Designing a minibinder against ribosome-binding factor A

The target is bacterial ribosome-binding factor A.

Target sequence: MSEHRLKRVENLIRDQISAMIMRKVIKDPRVDSLLSISRVKVSKDIGYADVFISGIRGERQVEKAVDALNHAAGFIQHKLKGKLHLRNTPKLRFKVDTSIAESFIMSQKLKTISPLTAEEQ

Starting binder sequence: SENEEMLREIRRLVRRAQKYDDDSELVREVRQVIRSKGGSNSGILAYLLRKARQELKVLEKEAQ

Computed backbone of the complex, before any changes:
Amino acid sequence: MSEHRLKRVENLIRDQISAMIMRKVIKDPRVDSLLSISRVKVSKDIGYADVFISGIRGERQVEKAVDALNHAAGFIQHKLKGKLHLRNTPKLRFKVDTSIAESFIMSQKLKTISPLTAEEQ
Amino acid sequence: SENEEMLREIRRLVRRAQKYDDDSELVREVRQVIRSKGGSNSGILAYLLRKARQELKVLEKEAQ
């Protein structure tokens, strides 16, 4: 599988799942519409896709959302099948992206060090 | 500053998104973050900027 085709599939998956999250297609309250997909990695044989989830409300919220998304993975894969027009639609594995949570934790530490952080605006 | 520039761009993108969907959870979240201390956090702002761009892409594609 060429690098260009894999990237195209990754982008299509990202866009389609982002729309599903935004439009609340997944009927689980743990899947917040403001969750974001930070990246998608598709295996060379298009058998699996790792979908990394980030969010602004903390790591525990993202962990619960990832659990819900993995529970719904078959439903999401089925929806993708109709949208992507791929012969093989990859199985989805949702994972936590901790980079945003780490930035938020860093911001909290800065507020403890700097008593006037609200004035930085 | 970099934070002020990101806030300006976030507001611009949110206004564009509102043309397609005026009951947007993104709009409400942006307002809440700006009223809280999150408006001084470059990581939170970068997240909101990426989310705004992503939602606008979806909304524009749906409108074609």
């Amino acid at each position: 599988m060429s690098e260009h085709r894999l990237k195209r599939v990754e982008n299509l998956i990202r866009d389609q799942i982002s729309a599903m999250i935004m439009r609340k297609v997944i009927k689980d309250p743990r899947v917040d519409s403001l969750l974001s997909i930070s990246r998608v990695k598709v295996s060379k044989d298009i058998g699996y896709a790792d979908v990394f989830i980030s969010g602004i409300r903390g790591e525990r919220q993202v962990e619960k959302a990832v659990d819900a998304l993995n529970h719904a993975a078959g439903f999401i894969q089925h929806k993708l099948k109709g949208k992507l027009h791929l012969r093989n639609t990859p199985k989805l594995r949702f994972k936590v992206d901790t980079s945003i949570a780490e930035s938020f934790i860093m911001s909290q530490k800065l507020k403890t060090i700097s008593p006037l952080t609200a004035e930085e605006q | 500053s970099e934070n002020e520039e990101m806030l300006r761009e976030i507001r611009r993108l949110v206004r564009r998104a509102q043309k397609y969907d005026d009951d947007s959870e993104l709009v409400r979240e942006v307002r809440q973050v700006i009223r809280s201390k999150g408006g001084s956090n470059s990581g939170i702002l970068a997240y909101l900027l990426r989310k705004a761009r992503q939602e606008l892409k979806v909304l524009e594609k749906e409108a074609q």

All structures and binding outcomes here are computed predictions, not measurements.

1. Q: If the K51→Q mutant in binder helix 3 were built, would it bind better than the starting design? A: Probably not; it is predicted to fall far short. K51 hydrogen-bonds to the backbone of target S33 and L35 and rests against L34, whereas the mutant cannot be placed reliably. Shorter, neutral glutamine may be a poor partner for those backbone carbonyls. The starting design remains the running best.

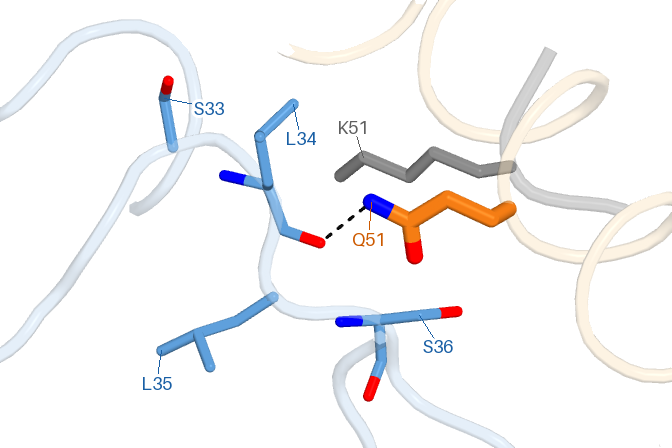
K51→Q near target S33, L34, L35 and S36, with the old side chain gray, the new one orange and target residues blue. In every panel, a dashed line is a polar contact in that particular model; some don't hold up in repeat predictions, and the text doesn't count them.

2. Q: True or false: K57→E, in helix 3, would outperform the running best. A: False; it is predicted to bind worse. K57 lies against target D15 and forms a salt bridge with it. The mutant's contacts are uncertain, but reversing the charge probably turns attraction into repulsion.

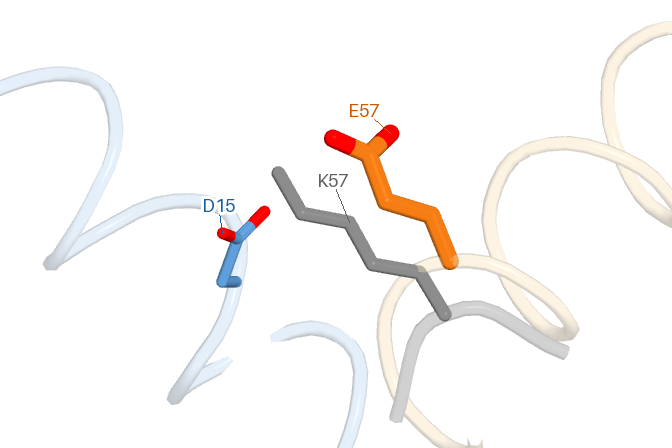
K57→E beside target D15.

3. Q: Would I44→R, early in helix 3, be a step backward? A: Yes, predicted binding worsens sharply. I44 nestles against target I56 and F104, and no dependable binding arrangement emerges with arginine. This hydrophobic patch likely offers a charged group little in exchange for the water it must shed.

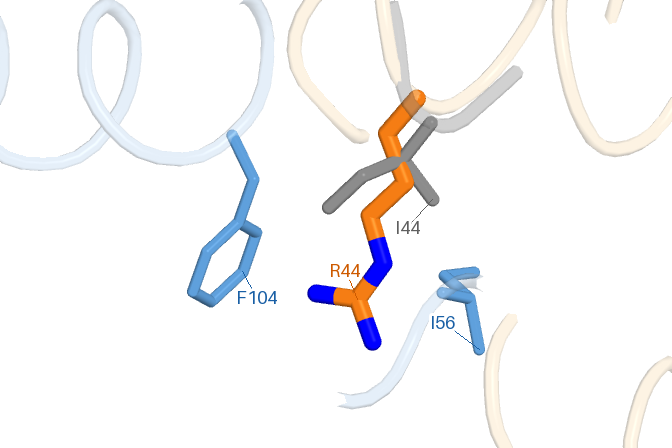
I44→R overlaid on the earlier design's pose, with target I56 and F104.

4. Q: Suppose helix 3 carried V58→S; would that beat the running best? A: Probably not; weaker binding is expected. V58 makes nonpolar contact with target A19 and M22. How the mutant sits is unclear, but small, polar serine presumably covers that surface less well.

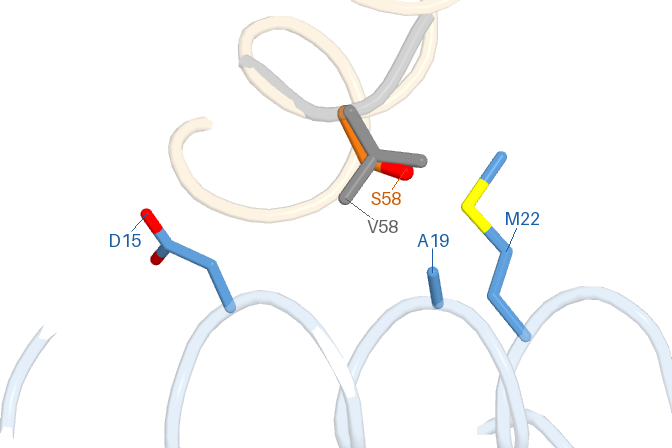
V58→S superimposed on the earlier pose, near target D15, A19 and M22.

5. Q: True or false: E62→M, near the end of helix 3, would improve on the running best. A: False; modelled binding declines. E62 forms a salt bridge with target R23. The mutant has no well-defined placement, and methionine's inability to pair with a positive charge is a plausible cause.

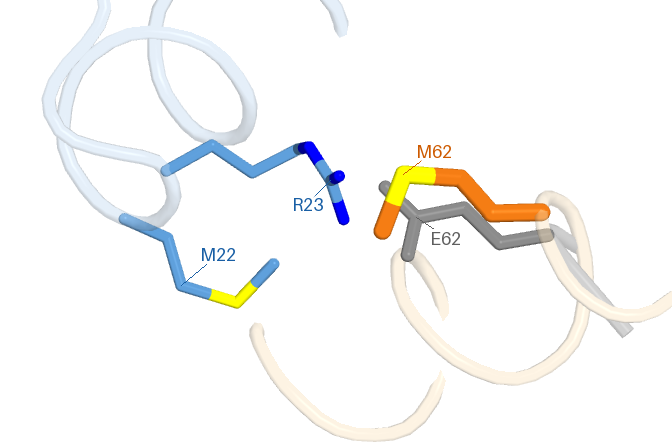
E62→M with target M22 and R23.

6. Q: Would Y47→R, in helix 3, set this binder back? A: Yes, the predicted loss is large. Y47 hydrogen-bonds to the backbone of target L34 and S36 while fitting against S36, S54, G55, I56 and I100. Arginine's contacts cannot be assigned. It can donate hydrogen bonds, but probably cannot replace the fit of an aromatic ring.

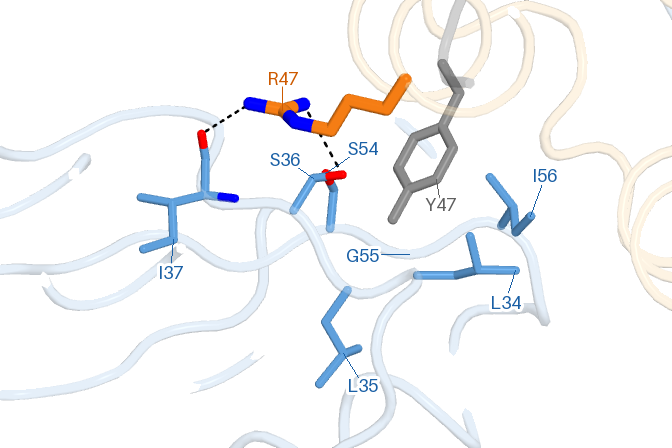
Y47→R among target L34, S36, S54, G55 and I56.

7. Q: Assuming a mutant with E55→K in helix 3 were made, would it beat the running best? A: Probably not; it is expected to bind far worse. E55 leans on target M22, and the mutant's position is unresolved. With no salt bridge to lose here, the trouble may be the new positive charge close to target R23.

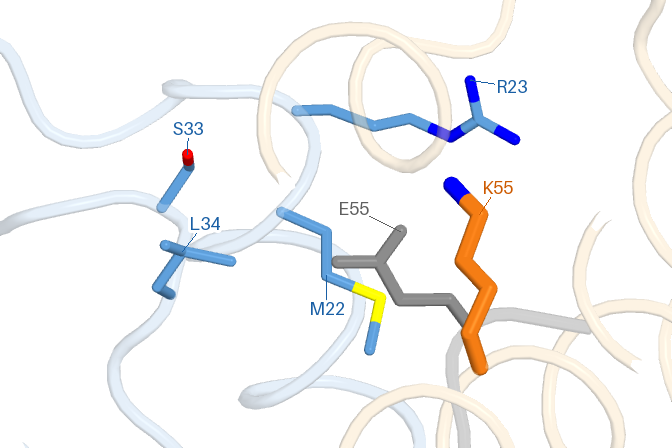
E55→K near target M22, R23, S33 and L34.

8. Q: True or false: K57→P, within helix 3, would outdo the running best. A: False; computed binding is much poorer. Proline cannot keep lysine's salt bridge to target D15, and no convincing complex emerges. It also lacks the backbone hydrogen that a helix uses for bonding, which may explain why it fares worse than glutamate.

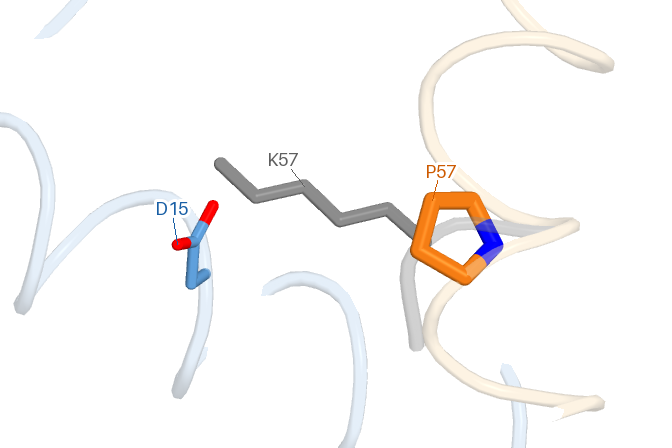
K57→P laid over the earlier pose, beside target D15.

9. Q: Would E55→R, in helix 3, be a step backward? A: Yes, predicted binding worsens, though less than with lysine. Whether arginine keeps glutamate's contact with target M22 is unknown, since the mutant's placement is unreliable. Both basic replacements lose ground, consistent with repulsion from target R23.

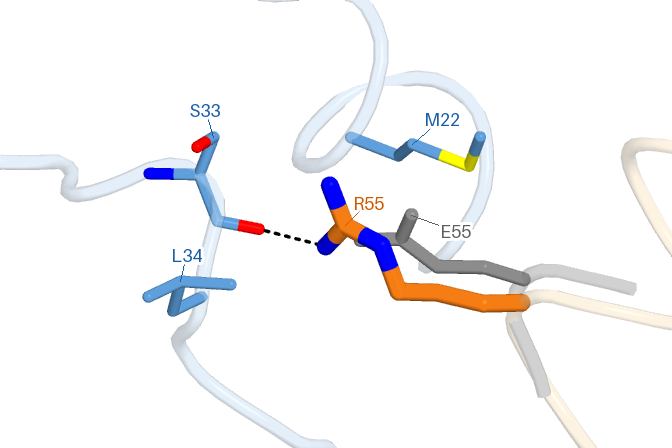
E55→R with target M22, S33 and L34.

10. Q: If D21→A were introduced in the binder loop before helix 2, would the mutant beat the running best? A: Probably not; it is predicted to fall short. D21, like binder E62, forms a salt bridge with target R23. The mutant's geometry is uncertain, but losses on removing either acid suggest that both pairings matter.

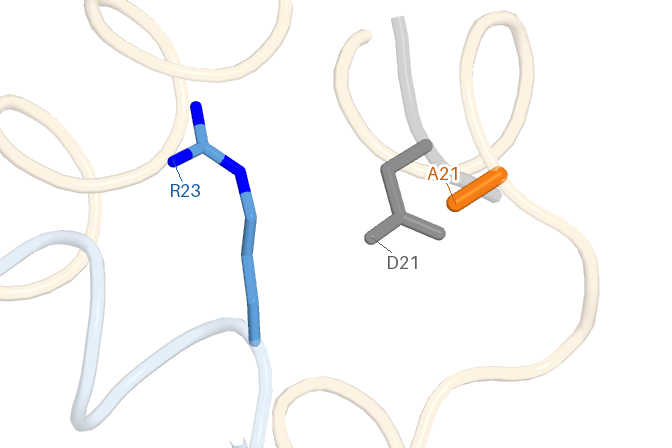
D21→A beside target R23.

11. Q: True or false: E25→V, in helix 2, would outperform the running best. A: False; it is expected to underperform. E25 forms a salt bridge with target K24, hydrogen-bonds to S33 and touches L34, although it also lies near negatively charged D32. Valine yields no trustworthy arrangement. Losing the polar partners probably costs more than easing that repulsion gains.

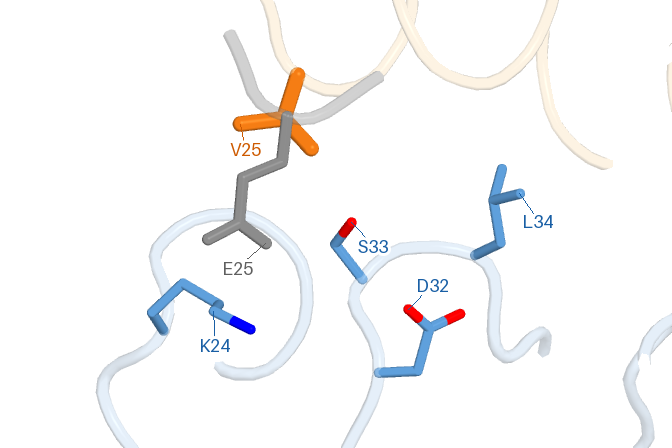
E25→V among target K24, D32, S33 and L34.

12. Q: Would V58→K, in helix 3, cost this binder ground? A: Yes, a great deal in predicted binding. Valine fits against target A19 and M22, while lysine's contacts remain undetermined. Together with the serine mutant, this suggests a preference for a compact hydrophobic residue, with a long, charged one especially unwelcome.

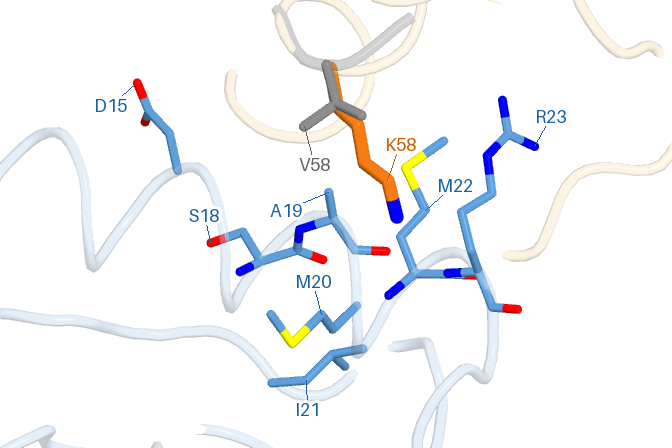
V58→K overlaid on the earlier pose, near target D15, A19, M22 and R23.

13. Q: Were R50→W built into helix 3, would it beat the running best? A: Probably not; modelled binding drops steeply. R50 only grazes target I100, and the mutant cannot be positioned with confidence. So faint a contact does not explain so large a loss.

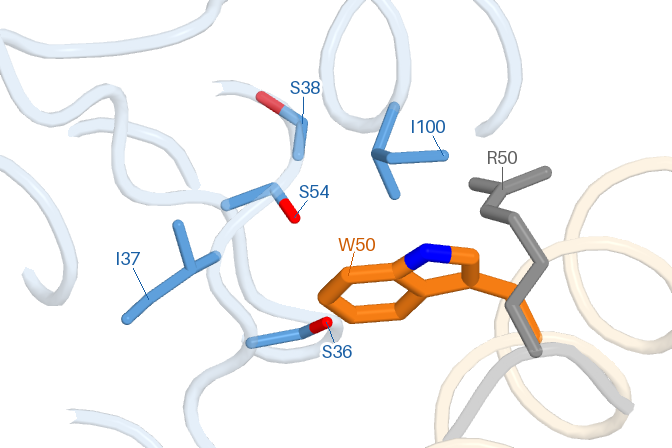
R50→W superimposed on the earlier pose, with target S36, S38, S54 and I100.

14. Q: True or false: I44→W, in helix 3, would surpass the running best. A: False; it is predicted to bind much worse. Isoleucine's fit against target I56 and F104 gives way to an uncertain complex. Tryptophan is hydrophobic yet fares badly like arginine, so size and shape probably matter here too.

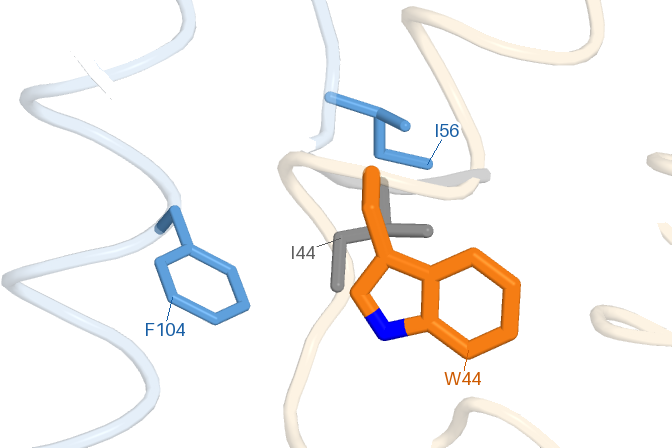
I44→W laid over the earlier pose, beside target I56 and F104.

15. Q: Would S40→E, at the end of helix 2, be a step backward? A: No, it is a predicted step forward. Serine just brushes target T117, and glutamate has no lasting target contact. Elsewhere, binder E25 loses its hydrogen bond to target S33. These contacts leave the gain unexplained. The mutant becomes the running best, and S40→E is carried forward.

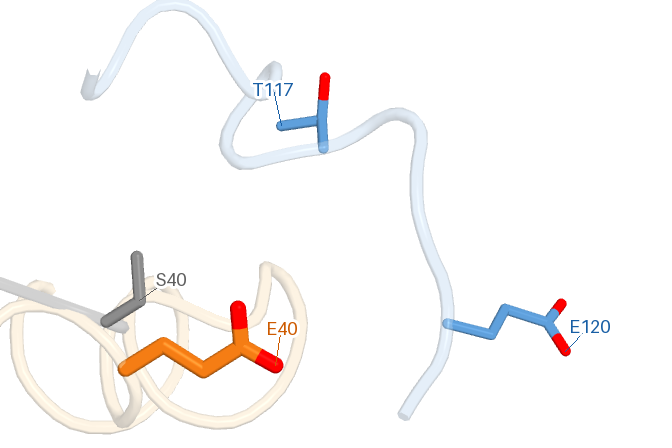
S40→E with target T117 and E120.

16. Q: Assuming E55→F were added in helix 3, would it beat the running best? A: Most likely, yes, by a wide predicted margin. Glutamate touches target M22, whereas phenylalanine lies against both M22 and R23. An uncharged ring plausibly suits methionine and arginine's long side chain, without the repulsion that lysine or arginine could bring. The binder also shifts: its L26 meets target M22, its L48 meets target L34, and its E29 nears the like charge of target D32. Binder E25 leaves target L34, and binder Y47 loses its packing and backbone hydrogen bond with target S54. The gain may partly reflect this rearrangement. E55→F joins S40→E in the running best.

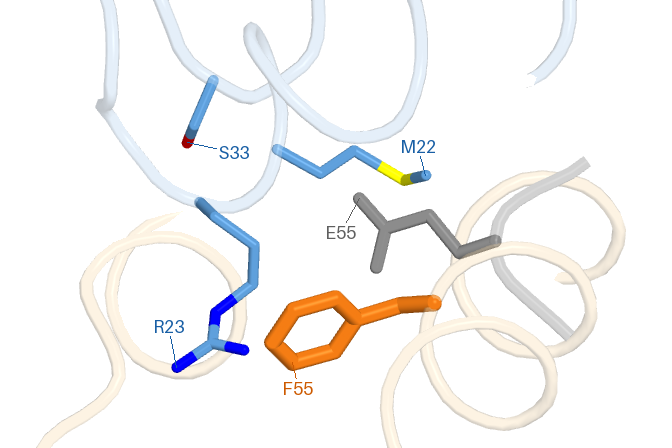
E55→F near target M22, R23 and S33.

17. Q: True or false: K51→P, in the middle of helix 3, would outperform the running best. A: False; far weaker binding is expected. K51 now rests on target M22 and L34 and hydrogen-bonds to the backbone of L35. The mutant has no clear placement. Proline cannot donate that bond and may kink the helix, while the glutamine result suggests that lysine itself matters.

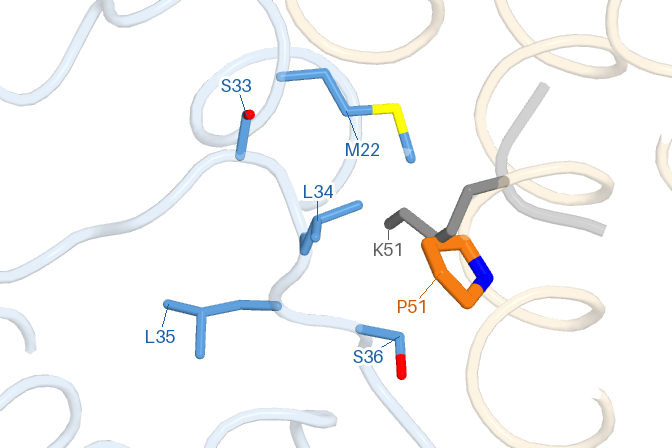
K51→P among target M22, S33, L34, L35 and S36.

18. Q: Would A52→L, in helix 3, set the binder back? A: No, predicted binding improves. Neither residue touches the target consistently. Elsewhere, binder E29 gains packing and a backbone hydrogen bond with target S33, while binder L59 loses contact with target R23. The benefit may be indirect, perhaps through leucine adjusting how the binder's helices sit together. A52→L is kept in the running best.

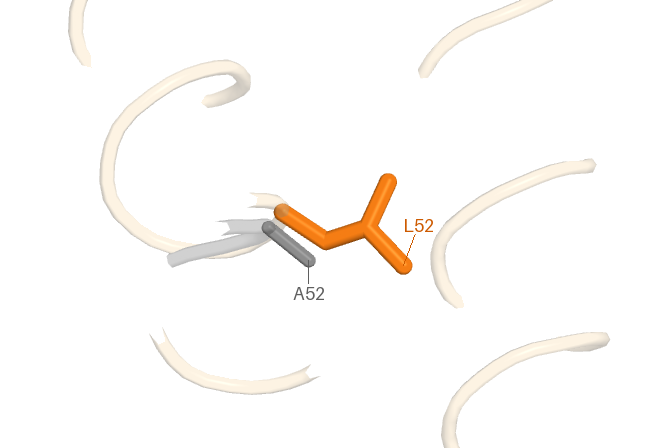
A52→L, with no target residue close enough to show.

19. Q: If E62→R were made near the end of helix 3, would it beat the running best? A: Probably not; it is predicted to fall far behind. E62 still forms its salt bridge with target R23. The mutant's contacts are unresolved, but facing positive charges would likely repel, and the methionine result also points to a need for an acid. The change is not kept.

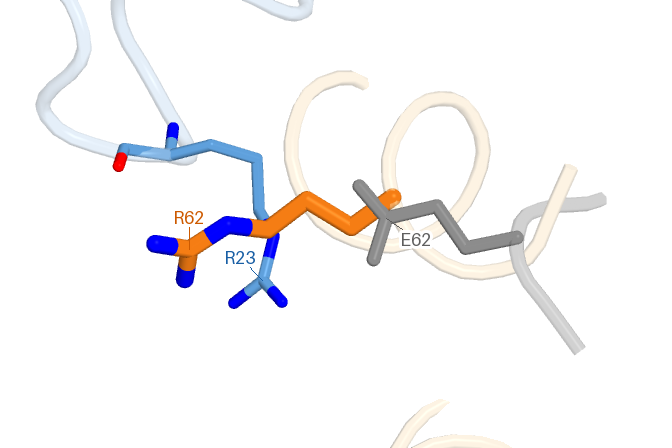
E62→R overlaid on the earlier pose, beside target R23.

The best design overall carries S40→E, A52→L and E55→F. It is predicted to bind far better than the starting design, and its interface is modelled with confidence.

Final binder sequence: SENEEMLREIRRLVRRAQKYDDDSELVREVRQVIRSKGGENSGILAYLLRKLRQFLKVLEKEAQ

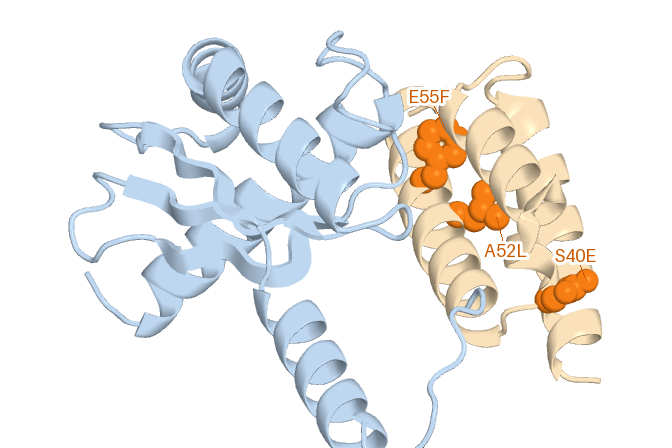
The whole final complex, with the target pale blue, the binder pale orange and side chains that differ from the start as orange spheres.

What does this target want from a binder? The predictions favor nonpolar cover over target A19, M22 and the stem of R23, supplied by an aromatic ring at binder position 55 and a compact hydrophobic residue at 58. Along the target stretch from L34 to S36, they favor tyrosine at binder position 47 and lysine at 51, each combining packing with hydrogen bonds. Around these, they favor acids facing basic residues: binder D21 and E62 pair with target R23, and binder E25 lies against target K24. Binder E29 pairs with target R57, and binder L26, V33 and L48 add hydrophobic contacts, though no mutant tests these positions.

The predictions also favor glutamate at binder position 40 and leucine at 52, despite their lack of steady target contact. Binder I44 and K57 seem worth keeping, although their contacts belong to the starting interface and are not evident in the final one. The changes to avoid are positive charge at binder positions 44, 47, 55, 58 or 62, removal of the acids at 21, 25 or 62, tryptophan at 44 or 50, glutamine at 51, glutamate at 57, serine at 58, and proline within helix 3.